# Design review: an antibody Fv against Sulfurisphaera tokodaii GlmS

The target was glutamine--fructose-6-phosphate aminotransferase [isomerizing] (GlmS) from Sulfurisphaera tokodaii.

Target sequence: VIEEIKNAERVIVIGAGTSYHAGLYFSIELNRLGINSLPVIASEYYNVRSKKGDLVFAISQSGETIDVLQGIRMMRNSGAKIISLTNVIESAIARESDYKIYMRAGPEIGVAATKTFTTQLASILFILSVLKKENLKKMEK

Starting Fv: VH: EVQLVQSGAEVKKPGATVKISCKVSGGTFSSYAIHWVQQAPGKGLEWMGLVDPEDGETIYNQKFKDKATITADKSTDTAYMELSSLRSEDTAVYFCARGTYSGYTAPDYFDYWGQGTLVTVSS VL: DIQMTQSPSSVSASVGDRVTITCKASQGIDSYVAWYQQKPGKAPKLLIYAADSLQSGVPSRFSGSGSGTDFTLTISSLQPEDFATYYCQQYDSYTFGGGTKVEIK

The two are predicted to dock like this:
């Protein structure tokens, strides 16, 4: 997952409601790290023309958010790759993604007891911490 | 398992109207646009238009705008195409095909196809 | 109005041969190209989408390449069941190439 984010020409981050706000934060921090990123409100997915080389980061606690599901379906039409951040194994969004991050440790990173904004942020902060650590190592050289 | 099952072959006289059905099973009907494609005998494929089953909006290929009327019925999970004022050059196989999402503003390809409906227009 | 010029119109090849089919778009269409296989009396079957992405269930001997205006479908080792007509489709505004009939010698 980290290598896919680093190698993407653009990271499109799609989410609805509070997941959009978590995605907005992620997108801002990716841009600060020099990774081109675009936050997308899921209900407005049709305003985005995806391209080959895009990586779509789909945030949905349930993995069943309709607007997110339709958005990733549309964006796949260009050959964009899909990463899902969900809390439900075998959800529709997870099944239709190329890479899956669960809100639990490792591929199942997350707090097992909750489906909250905090769990989404914790997962995002972990990803950002790995990217920031790699960036600092690069600067030391 | 997604299936598109079309109505059977039709033989019509010039000037007649035909209505072809396309019943979709194995998925959420309103989540996917339905497209129609013509294949004249011994010829290639030509896109005719689409319907968004969620709201009934249609987009037509200009060539077929005055020939075809495409509709969708969410209550029966069925799309329809009506061909009016039939002429001998309308003799073809007509396919319905499913897009990958319910909208029409973004590029889309067809992952599932109906079996085709032969319409023969003879005097 | 985007035209897709497909070539060749037919090819005669032996089992095991490498077959290459090309499509050229009249203007840039990014990677919005699909390839379909059609056998006589049957509906088209999706092989490739997004120029080079293999549809689930399609044998790996099929591959696609290209971007912009020039696109290629390749069958790496032709099999008897690959006897069919192949169509490219640009799906920015939905036009098909003229088709390529693959005949086994």
């Amino acid at each position: 997952v980290i290598e896919e984010i680093k190698n993407a020409e653009r990271v499109i981050v799609i989410g609805a409601g509070t997941s959009y706000h978590a995605g907005l934060y992620f997108s801002i921090e990716l841009n600060r790290l020099g990774i081109n990123s675009l936050p997308v409100i899921a209900s407005e997915y049709y305003n985005v023309r995806s391209k080959k080389g895009d990586l779509v980061f789909a945030i949905s606690q349930s993995g069943e958010t309709i607007d997110v599901l339709q958005g990733i379906r549309m964006m796949r039409n260009s050959g964009a790759k899909i990463i899902s951040l969900t809390n439900v194994i075998e959800s529709a969004i997870a099944r239709e993604s190329d890479y899956k991050i669960y809100m639990r440790a490792g591929p199942e990173i997350g707090v097992a007891a909750t489906k909250t904004f905090t769990t989404q942020l914790a997962s995002i902060l972990f990803i950002l911490s790995v990217l920031k650590k790699e960036n600092l190592k690069k600067m030391e050289k | 398992e997604v299936q598109l099952v079309q109505s059977g072959a039709e033989v019509k006289k010039p000037g007649a109207t035909v209505k072809i059905s396309c019943k979709v099973s194995g998925g959420t009907f309103s989540s996917y646009a339905i497209h129609w494609v013509q294949q004249a005998p011994g010829k290639g494929l030509e896109w005719m238009g689409l319907v968004d089953p969620e709201d009934g909006e249609t987009i037509y290929n200009q060539k077929f705008k005055d020939k075809a009327t495409i509709t969708a019925d969410k209550s029966t999970d069925t799309a329809y195409m009506e061909l009016s004022s039939l002429r001998s050059e309308d003799t073809a196989v007509y396919f319905c095909a499913r897009g990958t999402y319910s909208g029409y503003t973004a590029p889309d390809y067809f992952d599932y196809w109906g079996q085709g409906t032969l319409v023969t227009v003879s005097s | 109005d985007i035209q897709m010029t497909q070539s060749p119109s037919s090819v005669s090849a032996s089992v095991g041969d490498r077959v290459t089919i090309t499509c050229k778009a009249s203007q840039g269409i990014d990677s919005y190209v699909a390839w379909y296989q059609q056998k006589p009396g049957k509906a088209p079957k999706l092989l490739i989408y997004a120029a080079d992405s293999l549809q689930s269930g399609v044998p790996s001997r099929f591959s696609g390449s290209g971007s912009g205006t020039d696109f290629t479908l390749t069958i790496s080792s032709l099999q008897p069941e690959d006897f069919a007509t192949y169509y490219c489709q640009q799906y920015d505004s939905y036009t098909f190439g003229g088709g390529t009939k693959v005949e086994i010698k």

All structures and binding outcomes here were computed predictions, and none was measured experimentally.

## H:Y101F

The modeled complex suggested that H:Y101F left binding unchanged from the starting design. (H: and L: mark the binder's heavy and light chains, each numbered sequentially; target residues have no prefix.) In CDR-H3, H:Y101 rested against target Y45 and M74, and phenylalanine did the same, so the hydroxyl appeared dispensable. The starting design remained the incumbent.

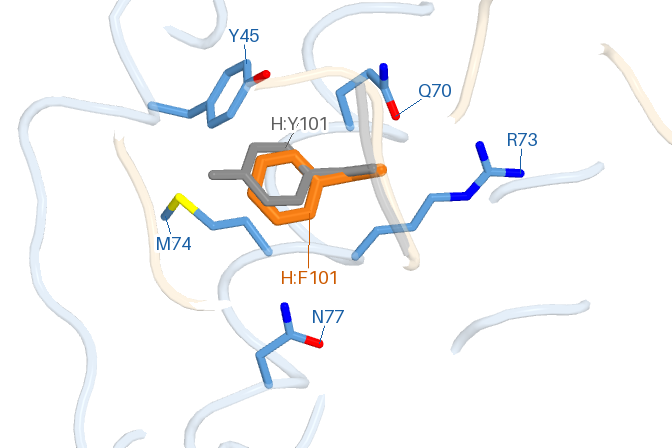
H:Y101F beside target Y45, Q70, R73, M74 and N77, with the old side chain in gray, the new one in orange and target residues in blue. Here and below, any dashes link polar atoms that lie close in one sampled model; a bond that most other predictions lack is treated as absent in the text.

## H:A106S/L:Q55E

With H:A106S/L:Q55E installed, the Fv was predicted to be an equivalent binder. Serine at H:106 in CDR-H3 lay against target M74 as alanine had, suggesting that either small side chain fit. L:55 in CDR-L2 made no lasting contact as glutamine or glutamate. Modest new packing against target K52 and R76 brought no evident benefit, and neither mutation was kept.

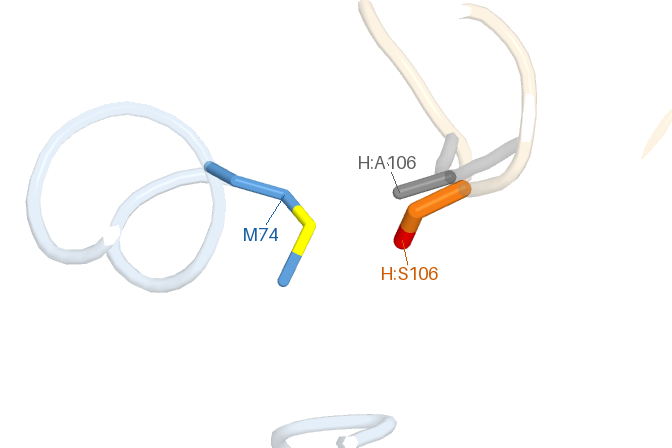
H:A106S beside target M74.

## L:S93D

L:S93D was flagged as a possible no-op for predicted affinity. Neither serine nor aspartate at this CDR-L3 position engaged the target, leaving the new charge without a partner across the interface. Although H:S102 picked up a hydrogen bond to target Q70, the incumbent stayed.

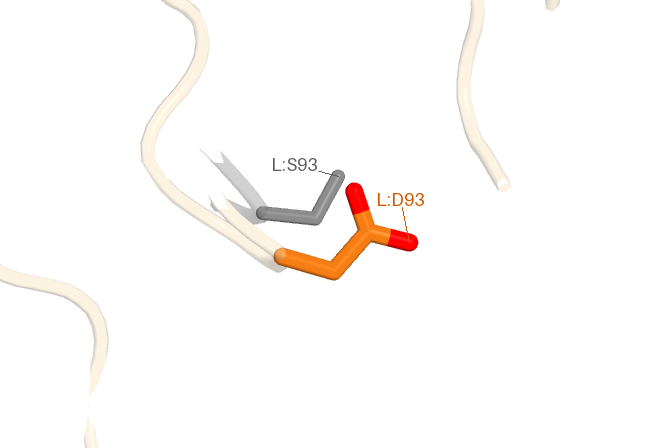
L:S93D, with no target residue near enough to draw.

## H:L50R/L:S93D

With H:L50R/L:S93D, the Fv was expected to bind more tightly, and this candidate became the incumbent. Neither H:50 in CDR-H2 nor L:93 held a steady target contact before or after. The differences lay in CDR-H3: H:Y101 now leaned on target R73, H:Y104 met Y46 and H:S102 hydrogen-bonded to Q70, while H:A106 left M74.

Since L:S93D alone had been neutral, the arginine probably mattered, by itself or together with the aspartate. It may have acted indirectly, by changing how CDR-H3 sat on the target.

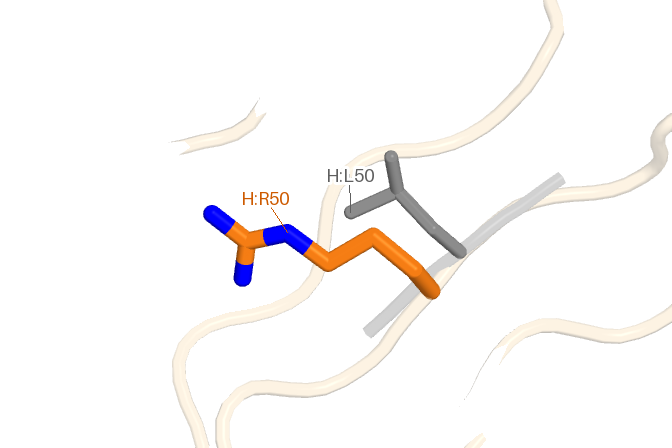
H:L50R, with no target residue within drawing range.

## H:S102M

Introducing H:S102M was predicted to weaken binding. The CDR-H3 serine had hydrogen-bonded to target Q70 through its side chain and to Y45 through its backbone. Methionine reached both through backbone hydrogen bonds only. Elsewhere, H:A106 replaced H:P107 against target M74, and L:A50 lost its packing with S78. The position seemed to suit a small hydroxyl-bearing residue better than a long nonpolar one, and serine was retained.

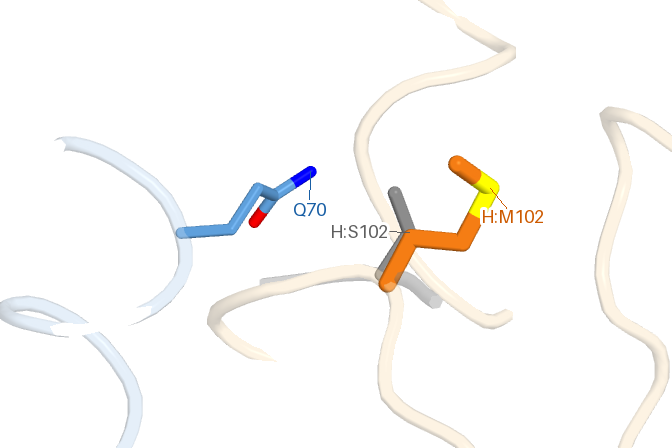
H:S102M beside target Q70.

## L:S53D

The modeled complex suggested that L:S53D bound about as well as the incumbent. The CDR-L2 serine had only grazed target K52, whereas aspartate formed a salt bridge with it. H:Y101 also gained packing with target Y45, and L:D30 lost contact with K51. K52 had been paired with L:D52 from the start, so another carboxylate may have added little beyond the cost of shedding its water. The candidate was set aside.

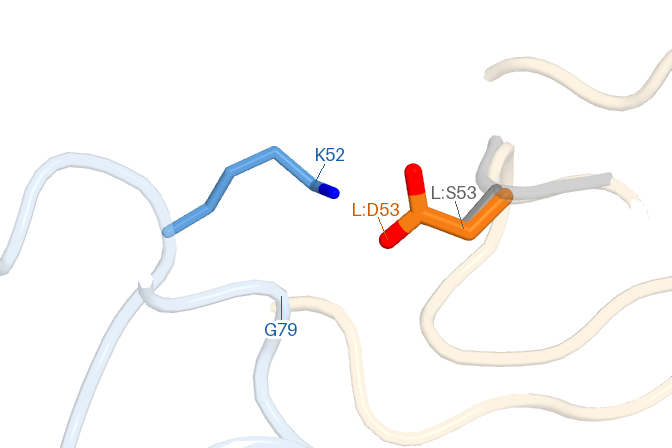
L:S53D beside target K52 and G79.

## H:D52N/H:E54S/L:S53D

With H:D52N/H:E54S/L:S53D installed, the Fv was predicted to be a superior binder, and all three mutations were carried forward. L:D53 again paired with target K52, while H:S102 lost its backbone hydrogen bond to Y45. The two CDR-H2 positions had no stable target contact in either form.

Because L:S53D alone had made no difference, removing the CDR-H2 acids probably contributed, perhaps in concert with it. The contacts did not show how.

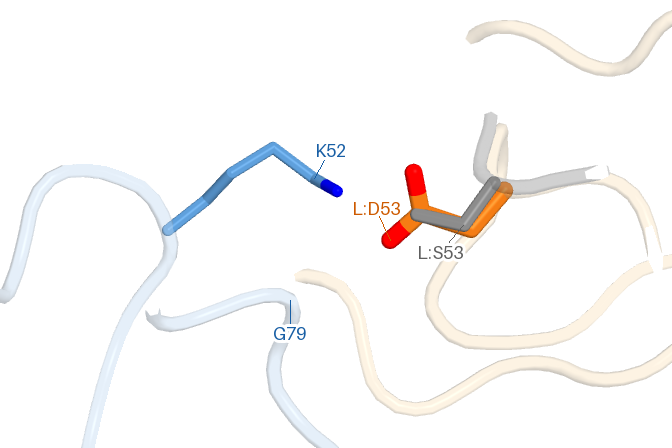
L:S53D, the light-chain mutation of this candidate, beside target K52 and G79.

## H:V51I/H:D55G/H:E57S/H:I59S/H:A106S

H:V51I/H:D55G/H:E57S/H:I59S/H:A106S was flagged for a possible slight gain in predicted affinity and became the incumbent. None of these positions, four in CDR-H2 and one in CDR-H3, engaged the target before or after. The H:G103 backbone gained a hydrogen bond to target Q70, and H:D108 lost its bond to N77. CDR-H2 had again shed acidic side chains, but no single mutation could be credited.

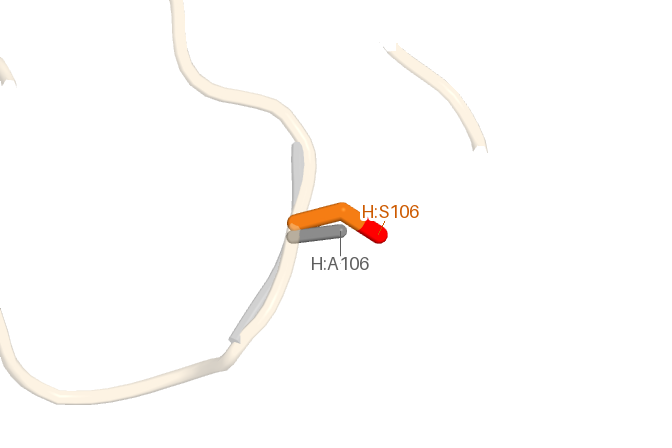
H:A106S, with no target residue close enough to show.

## H:R50I/L:D53S

With H:R50I/L:D53S, the Fv was expected to bind less tightly, so the incumbent stood. Serine at L:53 gave up the salt bridge to target K52. Isoleucine at H:50, like arginine, made no steady contact, yet H:Y32 and H:Y101 both let go of target R73, and H:G103 lost its bond to Q70. New contacts with target N77 and K52 apparently did not compensate. The losses fit an indirect role for H:R50 in positioning the heavy-chain loops, though this candidate could not separate the two mutations.

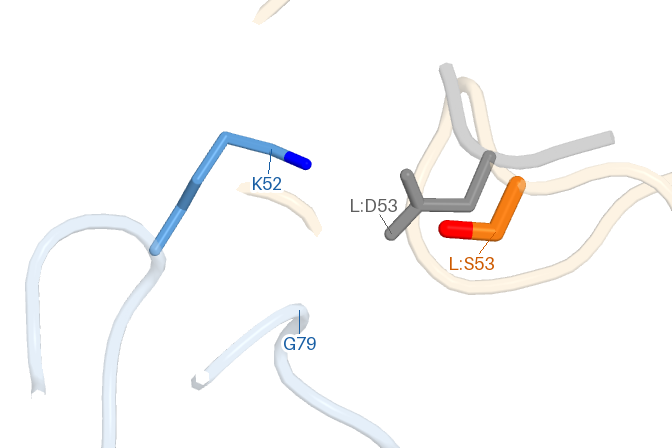
L:D53S beside target K52 and G79.

## H:S31D

Introducing H:S31D was predicted to leave binding about the same. Aspartate at this CDR-H1 position kept serine's backbone hydrogen bond to target Q70 and added a salt bridge with R73. However, H:Y101 no longer lay against R73, so one interaction with that arginine may simply have been traded for another. The mutation was not kept.

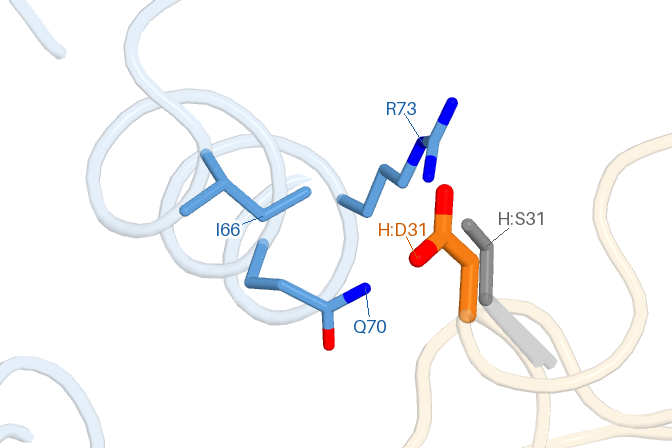
H:S31D beside target I66, Q70 and R73.

## H:S106A/L:D53S

The modeled complex suggested that H:S106A/L:D53S did not change binding, and the incumbent was retained. H:106 had no persistent contact as either residue. At L:53, the salt bridge to target K52 shrank to a glancing touch, with no changes elsewhere. That bridge therefore looked dispensable, making H:R50I the likelier cause of the earlier loss.

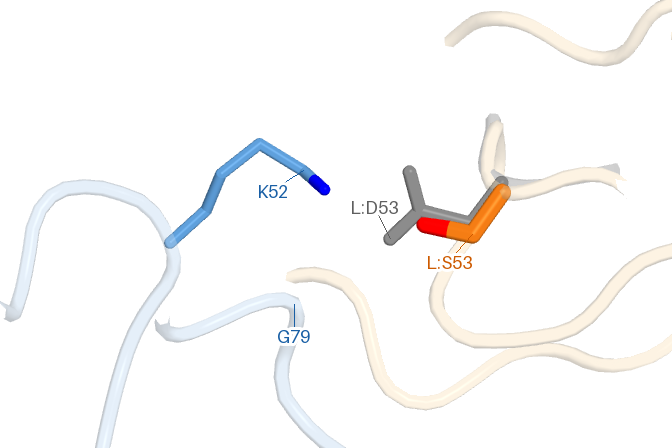
The L:D53S reversion near target K52 and G79.

## H:S59Y/L:D53S

With H:S59Y/L:D53S installed, the Fv was predicted to be an equivalent binder. Tyrosine at H:59 in CDR-H2, despite its size, found no more of a target partner than serine had. L:S53 again merely brushed target K52, and losing the salt bridge again carried no apparent cost. Neither mutation was adopted.

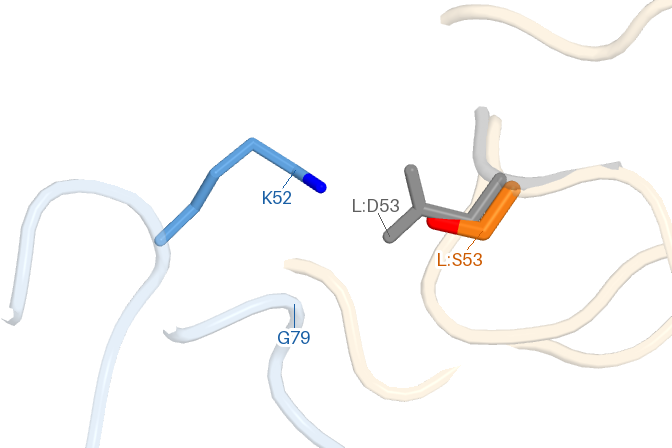
L:D53S shown with target K52 and G79.

## H:T105K/H:S106A

H:T105K/H:S106A was flagged for a possible slight gain in predicted affinity and became the incumbent. Neither CDR-H3 position held the target before or after, and nothing shifted elsewhere, so the contacts did not explain the gain. Exchanging alanine and serine at H:106 had been part of neutral candidates, which hinted at the lysine without isolating it.

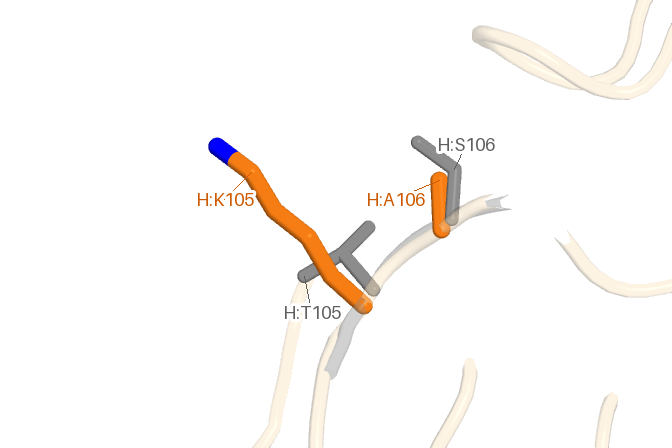
H:T105K and H:S106A, with no target residue near enough to draw.

## H:N52D/H:K105T

With H:N52D/H:K105T, the Fv was expected to bind less tightly, and both reversions were rejected. Neither position had a steady target contact in either form. However, the H:G103 backbone lost its hydrogen bonds to target Y45 and Q70, while new ones formed from H:D108 to N77 and from L:S31 to the S78 backbone. Both mutations made the heavy chain more negative, which may have unsettled CDR-H3, though their separate effects were unknown.

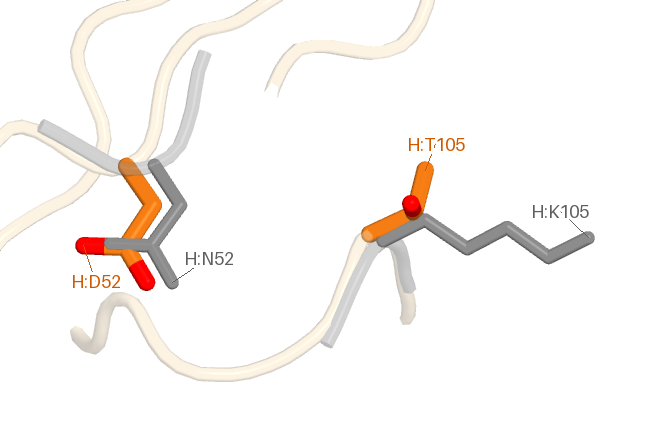
H:N52D and H:K105T, with no target residue within drawing range.

## H:P107L

Introducing H:P107L was predicted to weaken binding. Leucine preserved proline's packing against target M74 and its backbone hydrogen bond to N77. Earlier in CDR-H3, however, H:S102 switched its hydrogen bond from target Q70 to Y45, and H:G103 lost its backbone bonds to both. Proline restricts backbone rotation, so it probably helped hold the loop in a shape that leucine could not maintain. The incumbent was kept.

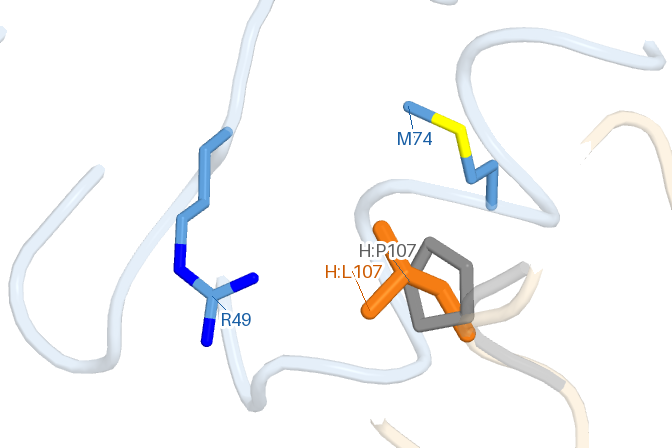
H:P107L beside target R49 and M74.

## The final design

The best design was the incumbent established by H:T105K/H:S106A, and it was predicted to bind far better than the starting Fv, with a confidently modeled interface. It carried H:L50R/H:V51I/H:D52N/H:E54S/H:D55G/H:E57S/H:I59S/H:T105K and L:S53D/L:S93D, with H:106 back at its original alanine.

Final Fv: VH: EVQLVQSGAEVKKPGATVKISCKVSGGTFSSYAIHWVQQAPGKGLEWMGRINPSGGSTSYNQKFKDKATITADKSTDTAYMELSSLRSEDTAVYFCARGTYSGYKAPDYFDYWGQGTLVTVSS VL: DIQMTQSPSSVSASVGDRVTITCKASQGIDSYVAWYQQKPGKAPKLLIYAADDLQSGVPSRFSGSGSGTDFTLTISSLQPEDFATYYCQQYDDYTFGGGTKVEIK

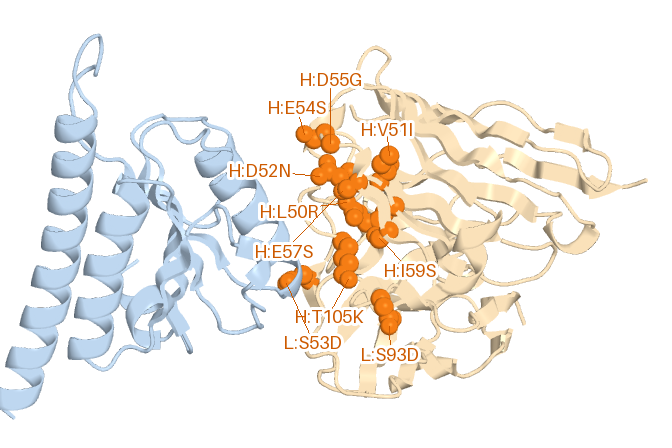
The whole final complex, with the target in pale blue, the binder in pale orange and side chains that differ from the start as orange spheres.

## What this target wants from a binder

The predictions favored a well-positioned CDR-H3 across the helical target residues Y45, Y46, Q70, R73, M74 and N77. That meant an aromatic ring at H:101, a small hydrogen-bonding side chain at H:102 and proline at H:107, with the H:G103 backbone free to reach Y45 and Q70. H:Y104 covered Y46, H:Y32 held R73, and H:T100, H:Y109 and L:Y91 gathered around N77, although these residues were never varied.

On the target's basic loop, the modeled interface paired L:D30 and L:D92 with R49 and L:D52 with K52, while L:Y32 lay against R49, N77 and S78. These positions also went untested. Additional salt bridges from L:53 or H:31 brought no predicted benefit alone.

Away from direct contact, the predictions favored arginine at H:50, fewer acids in CDR-H2 and possibly lysine at H:105, each inferred from combined mutations. They disfavored methionine at H:102, leucine at H:107, and the combinations that removed H:R50 or restored H:D52 while dropping H:K105.